# Side-chain requirements of a nanobody against Migration and invasion enhancer 1

The site on Migration and invasion enhancer 1 from Tephritidae posed a problem of mixed chemistry. A helix presented basic and amide side chains around a methionine, while neighbouring strands interspersed aspartates with valines and an arginine. A binder had to cover the nonpolar patches while accommodating charges of both signs. All structures and outcomes below were predicted by modelling, and none was checked by experiment.

Target sequence: MENLNKISTAMGKSIQVDVEHCGLCAAHARQCRSLQKYIMNEQPDTDLVCRAGRRGSFEVVINGMLVHSKLQTQAFPSQDDILQRVKNVQAGLPPNYIKAENICTLM

Starting nanobody: QVQLVESGGGSVQAGGSLRLSCAASGSTSNLAETGWYRQAPGKQRELVAAIFSDGDTYYADFVKGRFTISRDNAKNTVYLQMNSLKPEDTAVYYCKAIFLHRGNPRNRDVYWGQGTQVTVSS

Co-folded model of the target and the binder:
Amino acid sequence: MENLNKISTAMGKSIQVDVEHCGLCAAHARQCRSLQKYIMNEQPDTDLVCRAGRRGSFEVVINGMLVHSKLQTQAFPSQDDILQRVKNVQAGLPPNYIKAENICTLM
Amino acid sequence: QVQLVESGGGSVQAGGSLRLSCAASGSTSNLAETGWYRQAPGKQRELVAAIFSDGDTYYADFVKGRFTISRDNAKNTVYLQMNSLKPEDTAVYYCKAIFLHRGNPRNRDVYWGQGTQVTVSS
């Protein structure tokens, strides 16, 4: 069964994204499914799973690293921001990496 | 422990149909999603379709309505109905299942089948 790792070939490795979201509101589950489909369309080698958890949560973890916390920020993440962070990890960069040319624009 | 067994592959003329099956055995509670992937010789693996625990589905753009994923919960089996097959669909098709661990929200178990060959001749 270890030989099936060949299915994940080339330069792209499977990226694992875990999203914990509030289990009390269907809107949070829908937000997670929407993000999941967006990421599947843009980065099909990414395995994003949604699971219900703490009240008020929408916590995004990429390969074990927390990249967004609704518990802390009180906001849902931008889907494009999450996609960029997945792309950073795919390229071997930290998820919060910002290109030097973009630093002045963001400030 | 879970074992996935694909079946239904084979050879068919262009325009024909095949139905792939992915039967899961063992402890099958907490299934989050099942997906079909394919890999042609010399190409990278690509996602074909997925079905989630709530019955929602996703299809890759190249499917364009020709394939349908479905699930029979009583048989723990996921199907891929492939219609209007083209020679470009020739590949080994693999099913993949993701299960979520109880009590540890960050853990998942990922299982792959051994693959089933689909050959579409012109």

Numbering runs sequentially along each chain rather than following an antibody scheme. Every mutation was in the nanobody, and each variant was built from and compared with the incumbent, the best design up to that point.

## Thr57Val and Ile98Leu

In CDR2, Thr57 made a backbone hydrogen bond with target Lys37; in CDR3, Ile98 rested against target Asp47. Predicted affinity fell when both were mutated, so the starting design remained the incumbent. Val57 only grazed Lys37, and Leu98 only brushed target Val49. Either weakened contact could have been responsible.

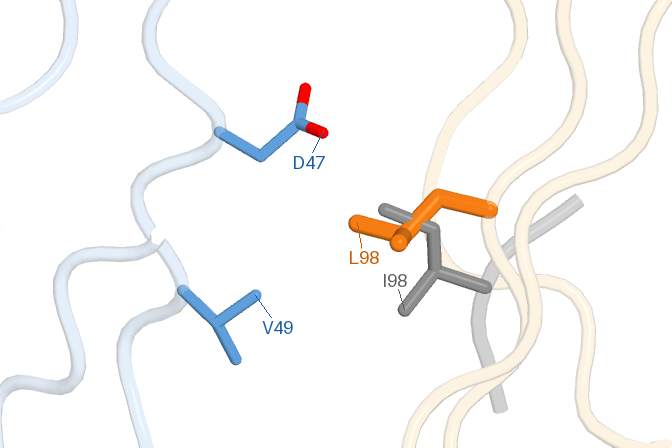
Ile98Leu near target Asp47 and Val49, with the old side chain gray, the new one orange and target residues blue. Only one of the repeated predictions is pictured each time, with dashes for its possible hydrogen bonds; the text counts only contacts that most of the models share.

## Phe52Arg and Pro105Arg

Phe52 in CDR2 lay against Arg33, Gln36 and Met40 of the target helix, while Pro105 in CDR3 contacted target Arg51 through packing and a backbone hydrogen bond. The variant underperformed severely in silico and was discarded. It could not be placed reliably, plausibly because each mutation introduced positive charge near a target arginine.

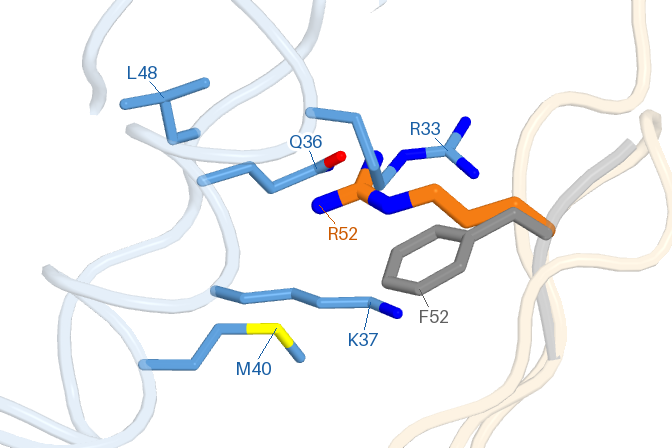
Phe52Arg, overlaid on the earlier pose, with target Arg33, Gln36, Lys37, Met40 and Leu48.

## Ile98Val and Arg108Leu

Ile98 touched target Asp47. Arg108, also in CDR3, packed against target Gln16 and Val49, hydrogen-bonded to the Val17 and Asp47 backbones, and formed a salt bridge with Asp18. Predicted affinity fell sharply, leaving the incumbent in place. No dependable binding mode emerged. Leucine cannot reproduce arginine's polar network, making it the likelier cause, although the mutations were not separated.

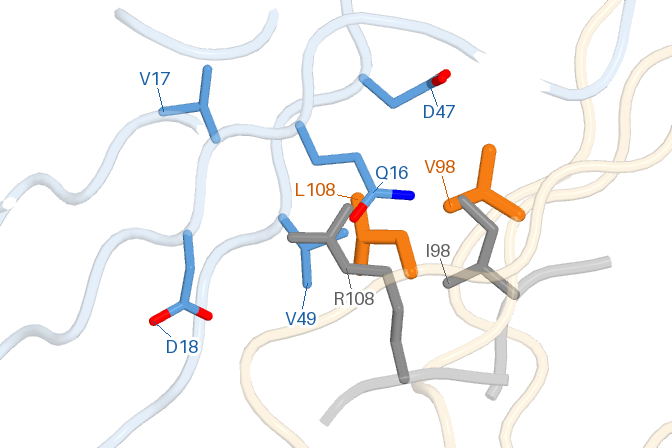
Arg108Leu and Ile98Val with target Gln16, Val17, Asp18, Asp47 and Val49.

## His101Ser

His101 in CDR3 made only glancing contact with target Arg51. With serine there, predicted affinity rose, and the variant became the incumbent. Ser101 was equally peripheral, and nanobody Pro105 stopped packing against Arg51, so the contacts did not explain the gain. A smaller residue may simply have suited the loop.

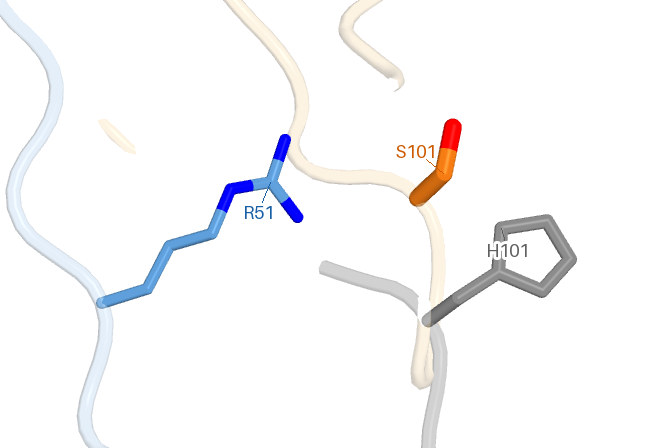
His101Ser beside target Arg51.

## Phe52Tyr and Thr57Asn

Phe52 covered target Arg33, Gln36 and Met40, and the Thr57 backbone bonded to target Lys37. This pair underperformed by a wide margin in silico and was dropped. The complex lacked a credible pose. The added hydroxyl may have fitted poorly against the helix, or asparagine may have disturbed CDR2.

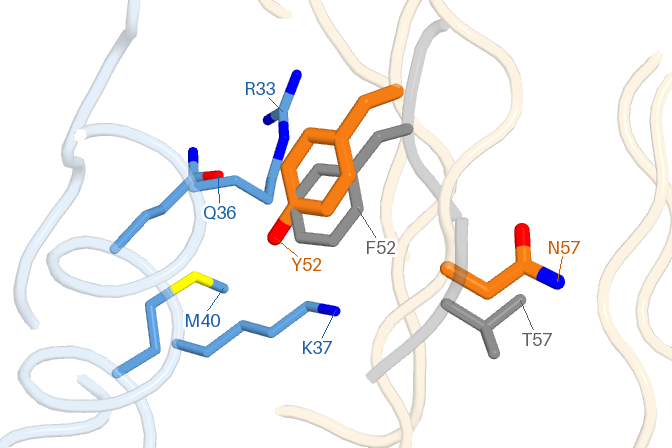
Phe52Tyr and Thr57Asn with target Arg33, Gln36, Lys37 and Met40.

## Ile98Tyr and Asn107Asp

Ile98 leaned on target Asp47, and Asn107 in CDR3 made a backbone hydrogen bond with target Arg51. A steep fall in predicted affinity ruled the variant out. Tyr98 scarcely reached Asp47, Asp107 had no persistent contact, and the nanobody shifted. It gained contacts with target Pro44 and Lys37, but lost the Thr57 hydrogen bond and some packing on target Met40 and Val49. Tyrosine's bulk may have contributed to the displacement.

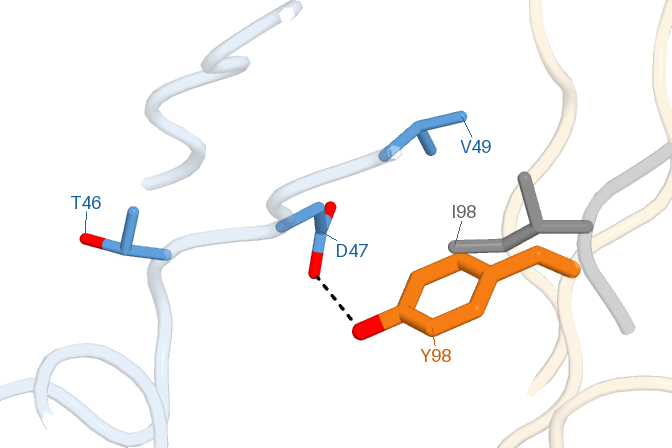
Ile98Tyr near target Thr46, Asp47 and Val49.

## Asn107Phe

Asn107, with its backbone bond to target Arg51, was next mutated alone. The variant underperformed in silico and was not retained. Phe107 made no lasting contact, although nanobody Pro105 regained its packing on Arg51. Because the lost bond involved the backbone, asparagine probably helped by supporting a suitable loop shape.

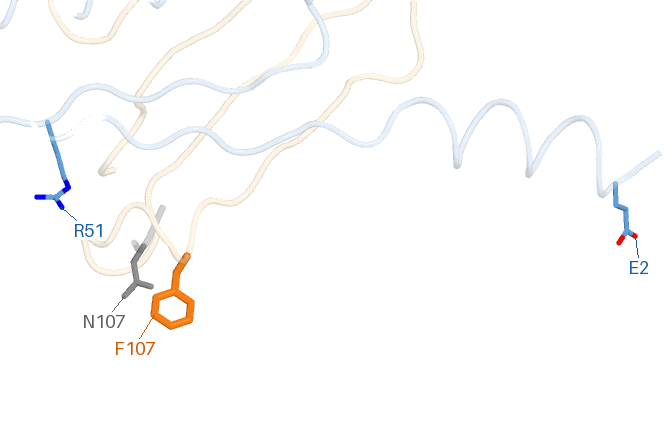
Asn107Phe with target Glu2 and Arg51.

## Pro105Gly and Asp109Glu

Pro105 made a backbone hydrogen bond with target Arg51, whereas Asp109, also in CDR3, had no regular partner. Predicted affinity was essentially unchanged, and the incumbent stood. Gly105 kept the bond and Glu109 remained unengaged, suggesting that the proline ring was dispensable. Nanobody Arg106 gained a backbone bond to Arg51, perhaps offset by Arg108 approaching that same positive residue.

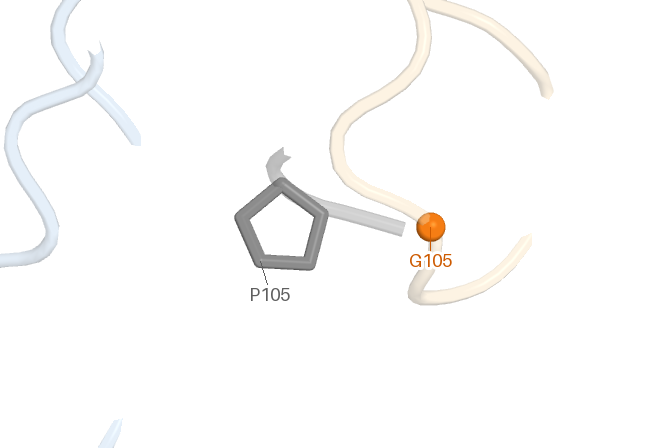
Pro105Gly, with the old binder overlaid on the new pose and no target residue close enough to draw.

## Asp56Gly

Asp56 in CDR2 formed salt bridges with Arg33 and Lys37 of the target helix. Replacing it with glycine caused a large fall in predicted affinity, and the mutation was rejected. No trustworthy pose remained, which suggested that the carboxylate anchored CDR2 to this basic patch.

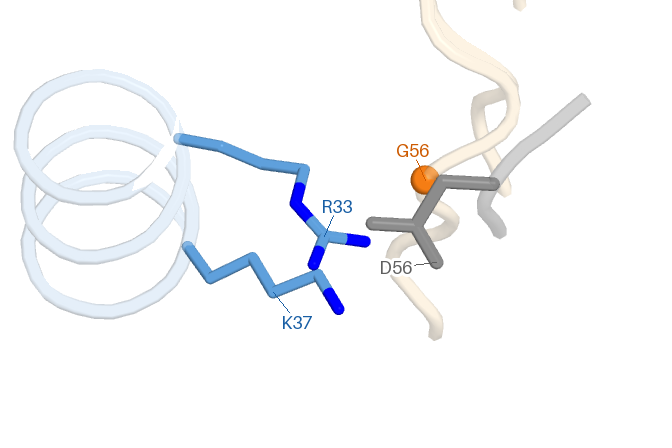
Asp56Gly with target Arg33 and Lys37.

## Tyr58Asn and Ile98Thr

Tyr58 in CDR2 lay across target Lys37, Met40 and Asn41, hydrogen-bonding to the Asn41 side chain and backbone. Ile98 still abutted target Asp47. The variant outperformed the incumbent in silico and replaced it. Asn58 retained packing on Lys37 and a hydrogen bond to Asn41, while Thr98 just reached target Val49. Nanobody Tyr37, Leu47 and Phe52 gained packing on target Pro44, Asn41 and Lys37, respectively, although nanobody Glu33 lost its bond to Gln36. The smaller side chains may have let the surfaces settle together, but neither could be credited alone.

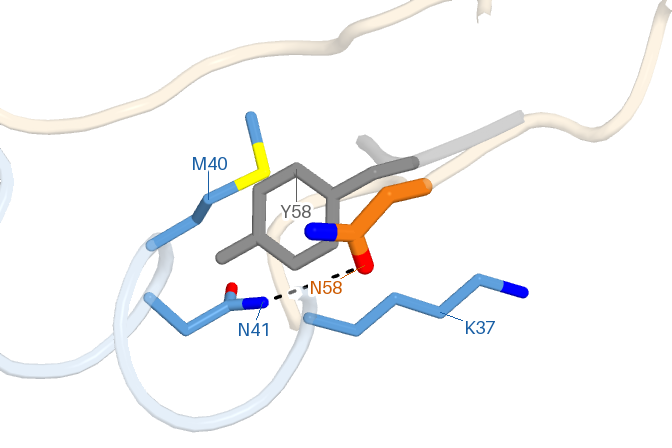
Tyr58Asn with target Lys37, Met40 and Asn41.

## Asp54Val and Leu100Phe

Asp54 in CDR2 formed a salt bridge with target Arg33, and Leu100 in CDR3 sat against target Val49 and Arg51. Predicted affinity fell heavily, so neither mutation was kept. The variant had no well-defined placement. Removing the charge, crowding the strand with an aromatic ring, or both could have accounted for this.

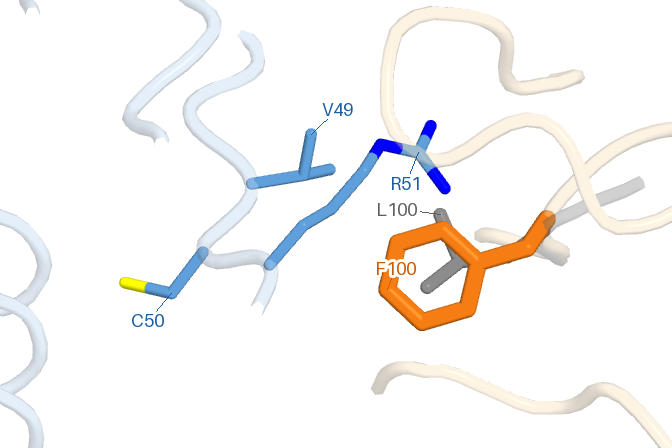
Leu100Phe, overlaid on the earlier pose, with target Val49, Cys50 and Arg51.

## Asn58Tyr and Ser101Gln

Asn58 contacted target Lys37 and Asn41, while Ser101 skimmed target Arg51. Restoring tyrosine alongside the new glutamine gave a variant that underperformed in silico and was set aside. Tyr58 packed on Lys37 and Asn41 without the hydrogen bond, and Gln101 found no stable partner. Nanobody Thr98 gained a bond to target Asp47, but Thr57, Pro105 and Asn107 lost their backbone bonds. Greater bulk at either position may have unsettled the loops.

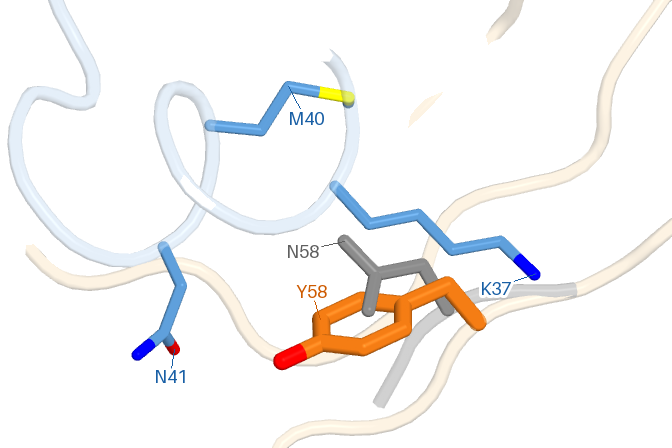
Asn58Tyr with target Lys37, Met40 and Asn41.

## Phe52Tyr and Asp56Ser

Phe52 now spanned target Arg33, Gln36, Lys37 and Met40, and Asp56 paired with Arg33 and Lys37. The incumbent was retained after predicted affinity fell markedly. Modelling gave no convincing complex. As with glycine, removal of the Asp56 charge could have sufficed, leaving the tyrosine's own effect uncertain.

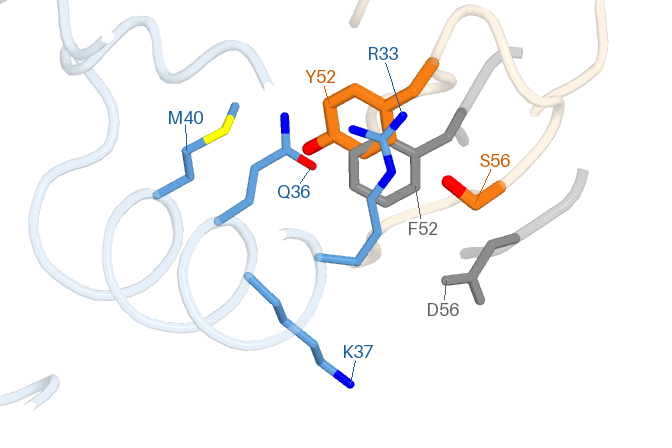
Phe52Tyr and Asp56Ser with target Arg33, Gln36, Lys37 and Met40.

## Thr98Trp

Thr98 had only marginal contact with target Val49. Tryptophan underperformed it in silico and was not adopted. The indole packed against target Leu48 and Val49, but nanobody Asn107 and Trp112 lost backbone bonds to target Arg51 and Ser8, and nanobody Arg106 came close to the like-charged Arg51. The extra packing apparently came at the expense of CDR3 positioning.

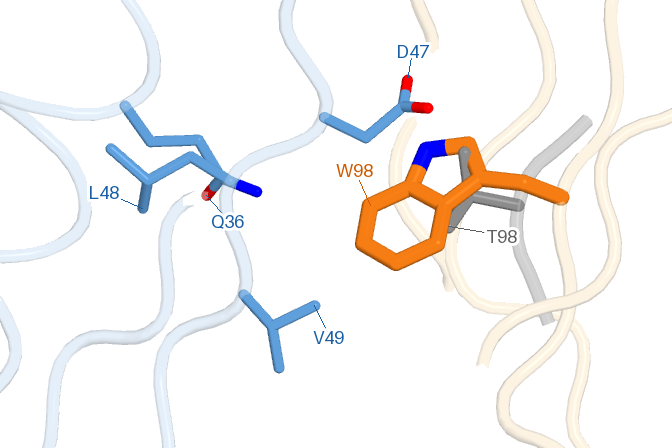
Thr98Trp with target Gln36, Asp47, Leu48 and Val49.

## Pro105Ala

Pro105 still contributed its backbone bond to target Arg51. Alanine left predicted affinity about level, and proline was kept. Ala105 made only faint contact with Arg51, and the bond between nanobody Trp112 and target Ser8 disappeared. Neither interaction therefore seemed essential.

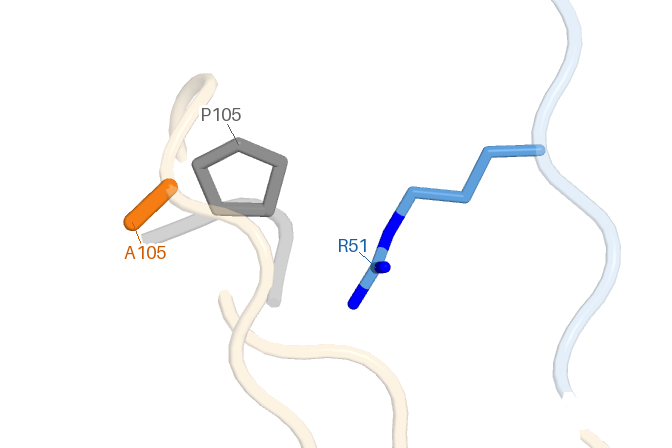
Pro105Ala beside target Arg51.

## Phe52Leu and Arg106Asp

Phe52 covered the target helix, while Arg106 in CDR3 lightly touched target Asp18 and Arg51. In silico, the variant underperformed badly and went no further. Leu52 reached the same helix residues, but Asp106 placed negative charge near Asp18, and nanobody Glu33 approached target Asp47. The salt bridge from Asp56 to target Arg33 and the Asn107 backbone bond were lost. Repulsion and looser packing were both plausible causes.

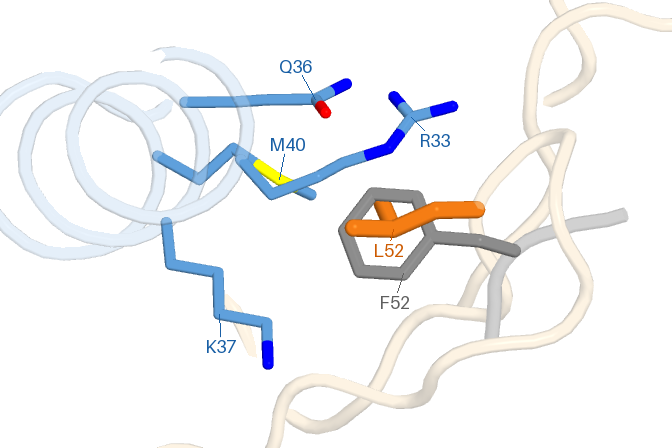
Phe52Leu with target Arg33, Gln36, Lys37 and Met40.

## Asp56Leu

Asp56, still paired with target Arg33 and Lys37, was exchanged for a nonpolar residue of similar size. Predicted affinity fell steeply, and aspartate stayed. The pose became indeterminate, as it had with glycine, indicating that this position needed charge more than volume.

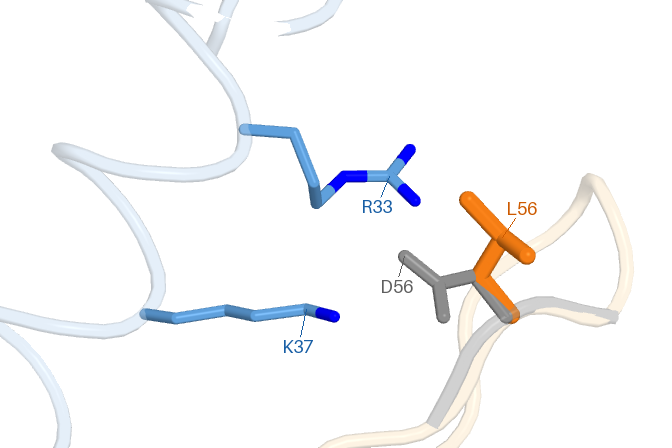
Asp56Leu, overlaid on the earlier pose, with target Arg33 and Lys37.

## Glu33Leu and Phe52His

Glu33 in CDR1 grazed target Gln36 and Met40, beside the helix surface covered by Phe52. The variant greatly underperformed the incumbent in silico and was abandoned. Its placement could not be established. The polar imidazole may have been a poor partner for Met40, though leucine could also have crowded the site.

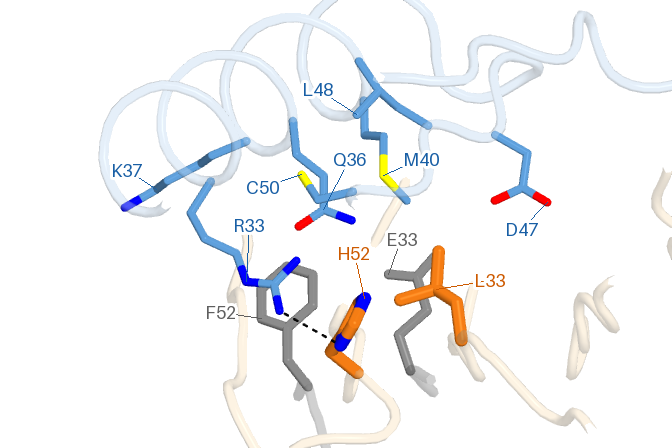
Phe52His and Glu33Leu with nearby target residues including Arg33, Gln36, Lys37 and Met40.

## Glu33Val and Ser101Gly

Glu33 sat at the edge of target Gln36 and Met40, and Ser101 at the edge of target Arg51. Predicted affinity rose, and both mutations were carried forward. Val33 only brushed Met40, and Gly101 made no consistent contact. Elsewhere, target Asp47 gained packing and a hydrogen bond from Thr98 and a salt bridge from Arg108. Removing a nearby negative charge may have favoured this arrangement, or glycine may have relaxed CDR3.

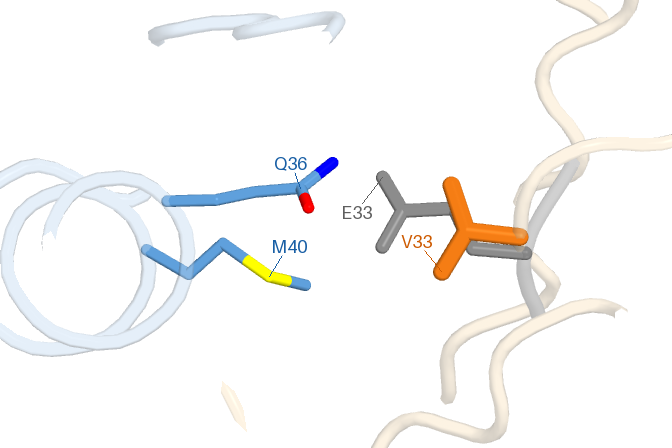
Glu33Val with target Gln36 and Met40.

## The resulting design

The last variant was the best overall, carrying Glu33Val, Tyr58Asn, Ile98Thr and His101Gly. Its interface was modelled with confidence, and it far outperformed the starting nanobody in silico.

Final nanobody: QVQLVESGGGSVQAGGSLRLSCAASGSTSNLAVTGWYRQAPGKQRELVAAIFSDGDTNYADFVKGRFTISRDNAKNTVYLQMNSLKPEDTAVYYCKATFLGRGNPRNRDVYWGQGTQVTVSS

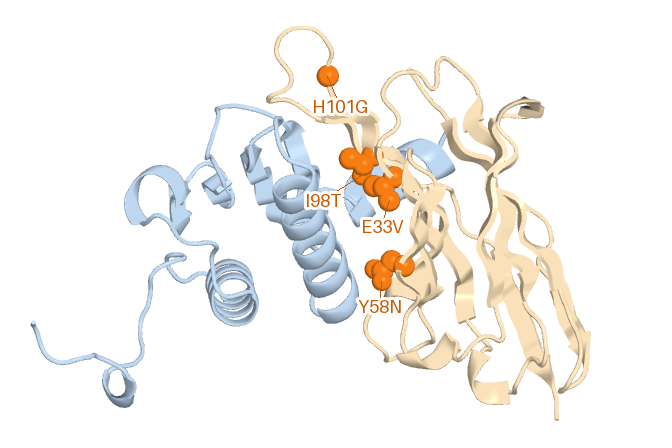
The final complex, with the target pale blue, the nanobody pale orange and side chains differing from the start as orange spheres.

## What the predictions favoured

On the target helix, the predictions favoured acidic partners for Arg33 and Lys37 and a nonpolar cover for Met40. Nanobody Asp56 had the clearest support, from single mutations. Asp54 and Phe52 also appeared important, but were only ever changed alongside other residues.

On the strands, the favoured design engaged target Asp18 and Asp47 through Arg108, with Lys96 and Thr98 also meeting Asp47. Leu100 covered target Val49, and the Asn107 backbone bond to target Arg51 was missing from several weaker variants. Framework Arg45 paired with target Asp45, while Leu47 and Trp112 covered target Met40 and Met11.

Around these anchors, the predictions favoured compact residues: valine at nanobody position 33, asparagine at 58, threonine at 98, and glycine or serine at 101. Position 105 tolerated glycine or alanine. The changes to avoid were neutralising Asp56, placing large aromatic rings at 98 or 107 and, less certainly, bringing like charges together across the interface.